# Side-chain substitutions in a minibinder against a cytochrome P460 domain-containing protein

Target sequence: MFKYLVSGLLGLSISFSGMANANSYALNQVYAELVGTQGEIAFPADFQRNLVHLGTTAVMSESMRVQNLNGIYTQAAAVEAYNSTGKWPDGTLFVKDVKLVSSERLTTGLVYHQQANDVFFVMIKDTQGRFANNPHWGEGWGWAMFDATPTVNVSESRAQCQACHAPRRDNDWLYTDQYPALLK

Starting binder sequence: LTEDEKQRLRMMKYLHRRRKKLRERLNKEAKAKGQEFGYDEEMEALLEKLQKGELNPDETQKVLKALLQYAI

Folding the sequences together gives this model.
Amino acid sequence: MFKYLVSGLLGLSISFSGMANANSYALNQVYAELVGTQGEIAFPADFQRNLVHLGTTAVMSESMRVQNLNGIYTQAAAVEAYNSTGKWPDGTLFVKDVKLVSSERLTTGLVYHQQANDVFFVMIKDTQGRFANNPHWGEGWGWAMFDATPTVNVSESRAQCQACHAPRRDNDWLYTDQYPALLK
Amino acid sequence: LTEDEKQRLRMMKYLHRRRKKLRERLNKEAKAKGQEFGYDEEMEALLEKLQKGELNPDETQKVLKALLQYAI
């Protein structure tokens, strides 16, 4: 079961922390599992299995057609901490899973469904200011955008992500008002 | 344009370039199944103009309104 520990001539070794388990994304493990020493953010490939789903939004065009279905995921422990304290703890991981959609007229009506991965957005909470000189880190978060075909980090800086999150700048950059799992 | 608006346009320009062939293929596949892909022809035309630097101010505002889809 160790065939993935040594891979190729490129010398890129993703060290799996010597845990017997796959990536847990526990609050105290997220930096070891996903963040390089210079603040490089890796893609959390197992997020659908290891994170809880907070909610889904449907984004509509001006013609009132659904363009995307977006799923939001985080750690169960992060939800528990937020619900009890009103704050997202260090190591909170958010994944936004953006899907392209199709529709089909069925007996239940016009049904929109996911068809393909589009992009993934990742935010990692940093309460310690770990990477002040890295342009992907700031305002209490590390920020990443991944293209899905293939899955690669395509972020230029945090400014791309922050530009769309700016309407919620005063709510820790999050659209938490749209996530039913956070009903307070 | 504000700096935030410039960043939003830059992101959409990148995504349009990367996704154009994929979206065209998915549209064809959906039609073959009697389905309808989420394809906005007006927005696709505006994104082509964005790539070419040909948007006028009104068209720029239309693109900026649509970009909020990645924030939510």

The target was a cytochrome P460 domain-containing protein from Gammaproteobacteria. Its site combined strands bearing Leu100, Asp118 and Phe121 with a helical stretch around Ala163. The 72-residue binder met this surface through helix 1, the following loop, helix 3 and its C-terminal tail.

Nothing was measured in the laboratory: every structure was computed, and each effect was judged from the predicted interface. Each mutant carried one substitution in the working design, meaning the best binder so far, and was compared with that design.

## The contact face of helix 1

The first mutant changed leucine 22 to arginine, where the leucine had only grazed target Leu100 and Thr149. Predicted affinity was higher, and the substitution was kept. The arginine made light contact with target Leu100, Asn117, Asp118 and Ala148, so a positive charge may have suited this partly acidic neighbourhood.

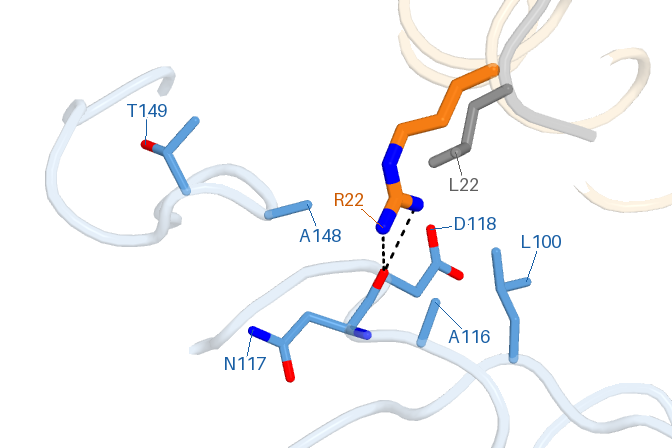
Leucine 22 (gray) to arginine (orange), with target residues including Leu100, Asn117 and Asp118 in blue. Throughout, dashed lines are the polar contacts of just the one model drawn; the text goes by what most predictions agree on, which may be fewer bonds.

Changing arginine 19 to histidine replaced a side chain that formed a salt bridge with target Asp118. The mutant was predicted to bind worse and was dropped. It could not be placed reliably on the target, but histidine, shorter and mostly neutral, probably could not sustain the bridge.

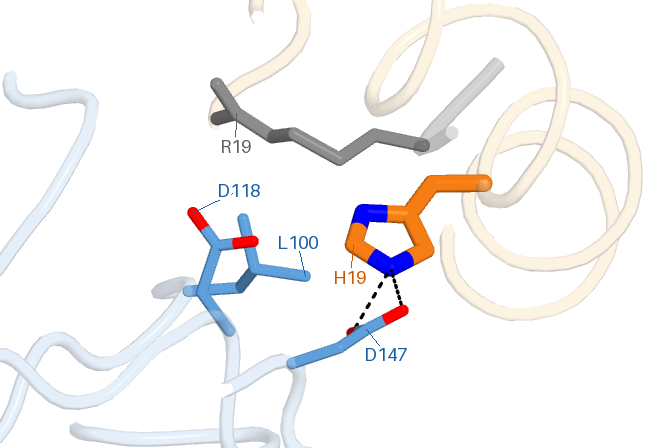
Arginine 19 to histidine, near target Leu100, Asp118 and Asp147.

Binder Met11 lay against target Met145 and Gln160. Changing methionine 11 to phenylalanine gave a predicted gain and was carried forward. The ring retained both neighbours and also reached target Phe121, suggesting that it filled this largely hydrophobic patch more fully.

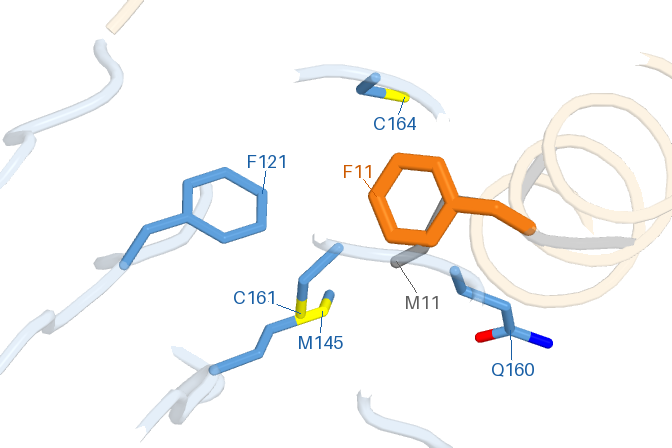
Methionine 11 to phenylalanine, among target Phe121, Met145 and Gln160.

By now, binder Arg22 donated a hydrogen bond to the backbone of target Asn117. Changing arginine 22 to lysine left predicted affinity about the same, and arginine stayed. Lysine made the same bond, so either long, basic side chain appeared adequate.

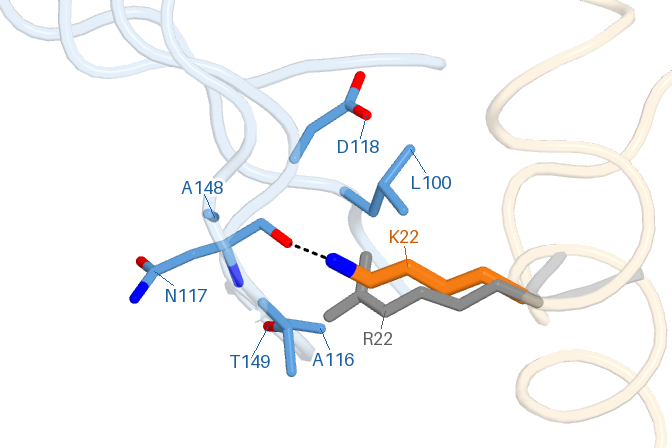
Arginine 22 to lysine, beside target Asn117 and Asp118.

The substitution of glutamine 7 to tyrosine altered a residue resting on target Ala159. It brought a large predicted loss and was discarded. No dependable model of the complex emerged, leaving crowding by the bulky ring as only a possible cause.

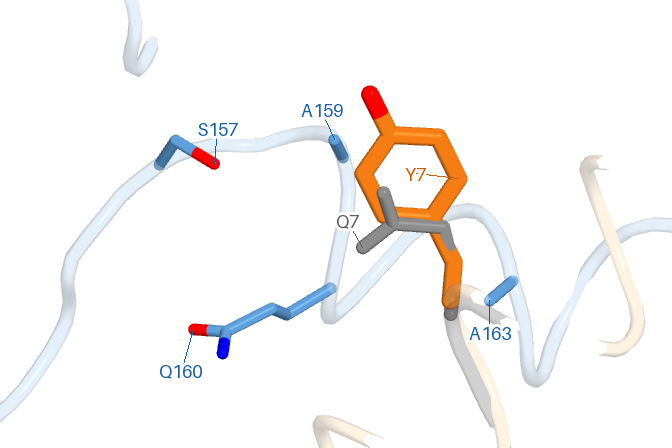
Glutamine 7 to tyrosine, near target Ala159, Gln160 and Ala163.

## The loop and helix 3

Binder Glu36 formed a salt bridge with target Arg65, while its backbone hydrogen-bonded to target Ser103. Changing glutamate 36 to lysine was predicted to be harmless, though it was not adopted. The bridge disappeared and the backbone bonds survived, implying that the charge pair contributed little.

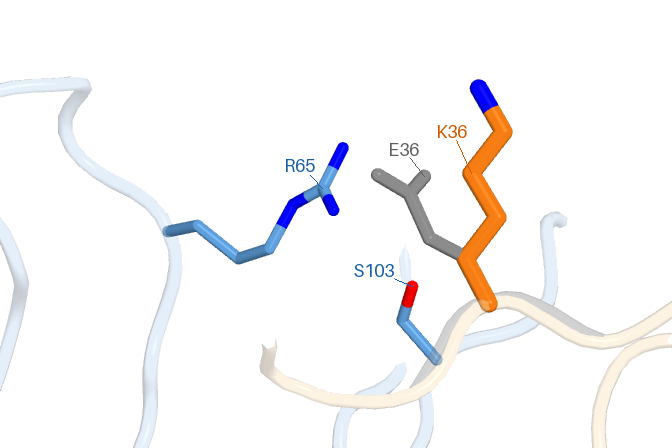
Glutamate 36 to lysine, with target Arg65 and Ser103.

In helix 3, changing leucine 67 to alanine trimmed a side chain that had no consistent contact with the target. This mutant came out ahead in the prediction and became the working design. The alanine merely brushed target Cys164, but binder Leu68 now settled against target Cys164 and Pro167. Removing bulk may have let its neighbour fit more closely.

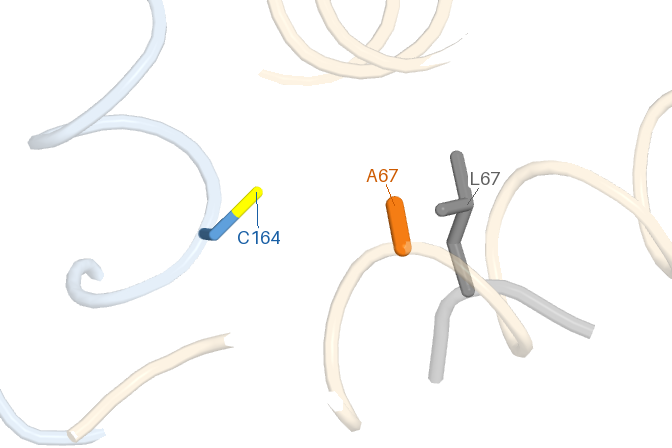
Leucine 67 to alanine, near target Cys164.

The next mutant changed glutamate 36 to arginine; at this stage the glutamate held only a backbone hydrogen bond to target Ser103. The prediction was essentially level, so glutamate remained. Arginine preserved that bond and lay against target Arg65 despite their like charges, again suggesting that the backbone mattered most here.

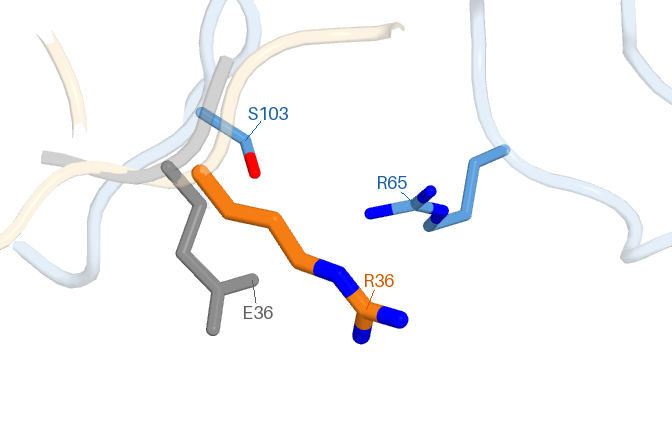
Glutamate 36 to arginine, with target Arg65 and Ser103.

## Helix 1 along the target's helical stretch

Binder Asp4 touched target Ala163 and formed a salt bridge with target Arg169. Changing aspartate 4 to asparagine made little predicted difference and was not retained. The neutral amide only skimmed target Ala163 and Ala166, so this bridge also seemed dispensable.

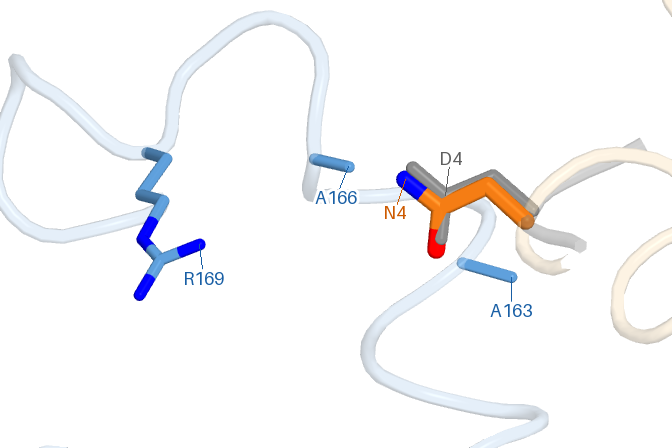
Aspartate 4 to asparagine, near target Ala163, Ala166 and Arg169.

Changing tyrosine 14 to phenylalanine removed the hydroxyl from a residue that contacted target Met145 and Glu156 and hydrogen-bonded to the backbone of target Val154. Predicted affinity was lower, and tyrosine stayed. Phenylalanine touched all three residues but lacked the hydrogen bond, the likely source of the loss.

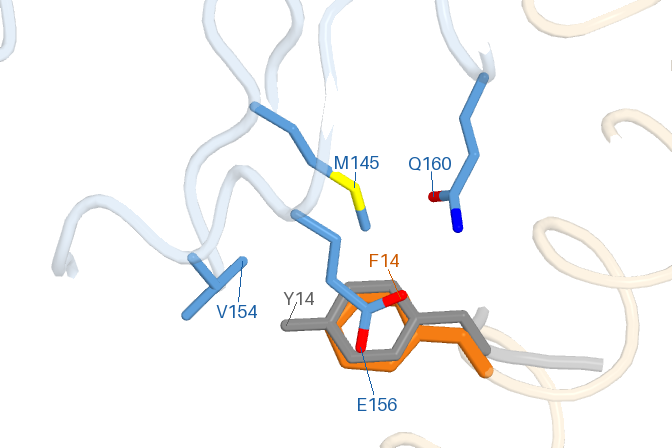
Tyrosine 14 to phenylalanine, among target Met145, Val154 and Glu156.

Binder Arg8 lay against target Ala163 and Cys164 and hydrogen-bonded to the Ala163 backbone. Changing arginine 8 to histidine was predicted to be very harmful and was rejected. Histidine kept these contacts, so they did not explain the result. The missing charge may have mattered, as may contacts lost elsewhere by binder Arg10, Arg22 and Leu68.

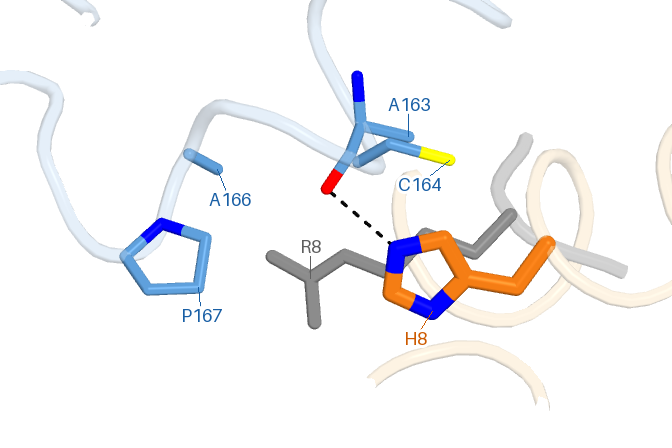
Arginine 8 to histidine, beside target Ala163 and Cys164.

The substitution of phenylalanine 11 to valine removed a ring then nestled among target Phe121, Gln160 and Cys164. The mutant fell far behind in the prediction and was set aside. Valine reached only Gln160, and binder Tyr14 lost its hydrogen bond. Together with the methionine comparison, this suggested a space best filled by a large hydrophobic group.

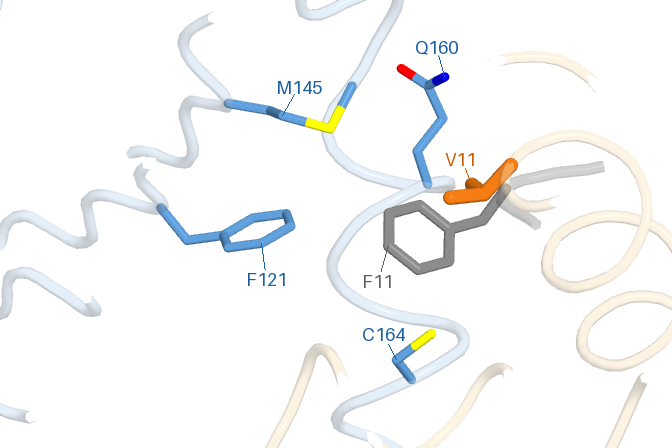
Phenylalanine 11 to valine, among target Phe121, Gln160 and Cys164.

## The binder's C-terminal region

Binder Ala71 sat against target Cys164, His165 and Tyr175, with its backbone hydrogen-bonded to target Lys96. Changing alanine 71 to aspartate sharply lowered predicted affinity, so alanine was retained. Aspartate kept the Lys96 and Tyr175 contacts but lost the other two. A carboxylate was probably costly to bury in so snug a position.

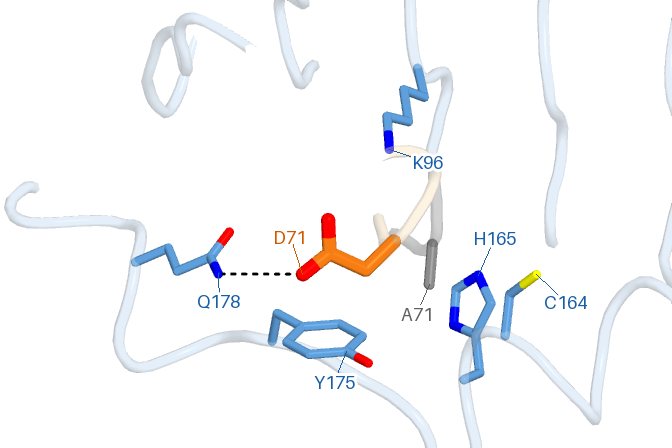
Alanine 71 to aspartate, among target Lys96, Cys164, His165 and Tyr175.

Changing glutamine 69 to asparagine shortened a residue that touched target Val59 and hydrogen-bonded through its backbone to target Lys96. The substitution was predicted to be helpful and entered the working design. Both interactions persisted, while binder Leu26 lost its hold on target Gln115 and Ala116. These contacts offered no clear reason for the gain.

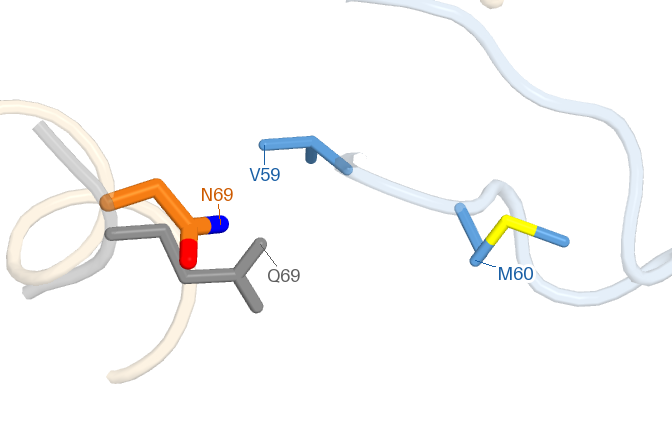
Glutamine 69 to asparagine, beside target Val59 and Met60.

## Helix 1 and the target backbone

Reverting arginine 22 to leucine removed the side chain bonded to the backbone of target Asn117. A predicted loss followed, and arginine stayed. Leucine leaned on target Leu100 instead, which apparently did not make up for the charge and hydrogen bond that arginine and lysine both supplied.

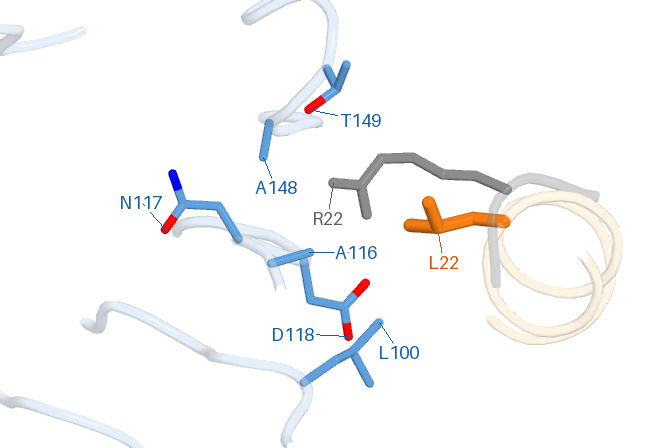
Arginine 22 to leucine, near target Leu100, Asn117 and Asp118.

Changing arginine 8 to tryptophan put a broad ring where arginine had contacted target Ala163 and Cys164. This mutant was predicted to bind far worse and was not kept. Tryptophan preserved both contacts and the hydrogen bond, and even reached target Pro167. As with histidine, local contacts did not account for the loss, hinting that arginine's charge or flexibility mattered.

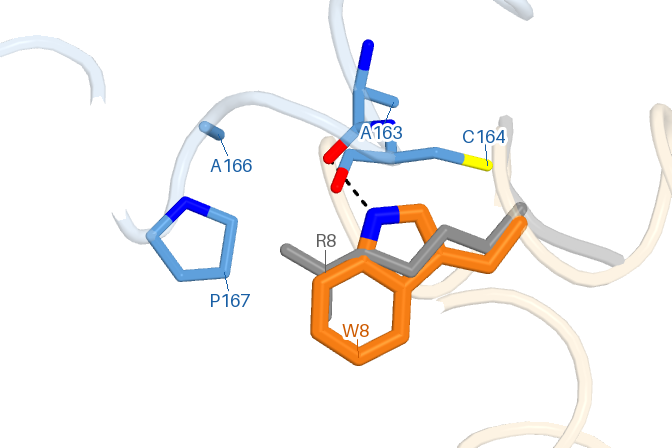
Arginine 8 to tryptophan, beside target Ala163, Cys164 and Pro167.

## The whole interface

The best design combined leucine 22 to arginine, methionine 11 to phenylalanine, leucine 67 to alanine and glutamine 69 to asparagine. Its predicted affinity was far higher than that of the starting binder, and its interface was modelled with confidence.

Final binder sequence: LTEDEKQRLRFMKYLHRRRKKRRERLNKEAKAKGQEFGYDEEMEALLEKLQKGELNPDETQKVLKAALNYAI

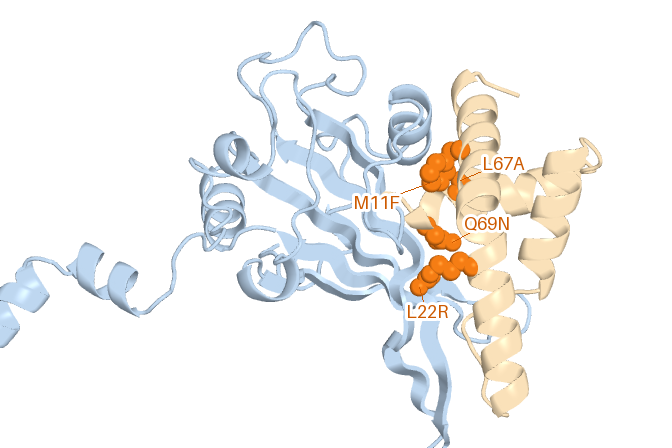
The final complex, with the target pale blue, the binder pale orange and the substituted side chains as orange spheres.

On binder helix 1, the predictions favored an aromatic centre flanked by basic residues. Position 11 was best as phenylalanine against target Phe121, and position 14 as tyrosine, bonded to the backbone of target Val154. Arginine was preferred at position 8 beside target Ala163 and at 19 opposite target Asp118, while either arginine or lysine served at 22. Near the C terminus, the predictions favored alanine at 67 and 71 and asparagine at 69. The negative charges at binder positions 4 and 36 appeared optional.

The predictions argued most strongly against tyrosine at binder position 7, histidine or tryptophan at 8, a side chain as small as valine at 11, and aspartate at 71. They also disfavored removing the hydroxyl at 14 or the positive charge at 19 or 22.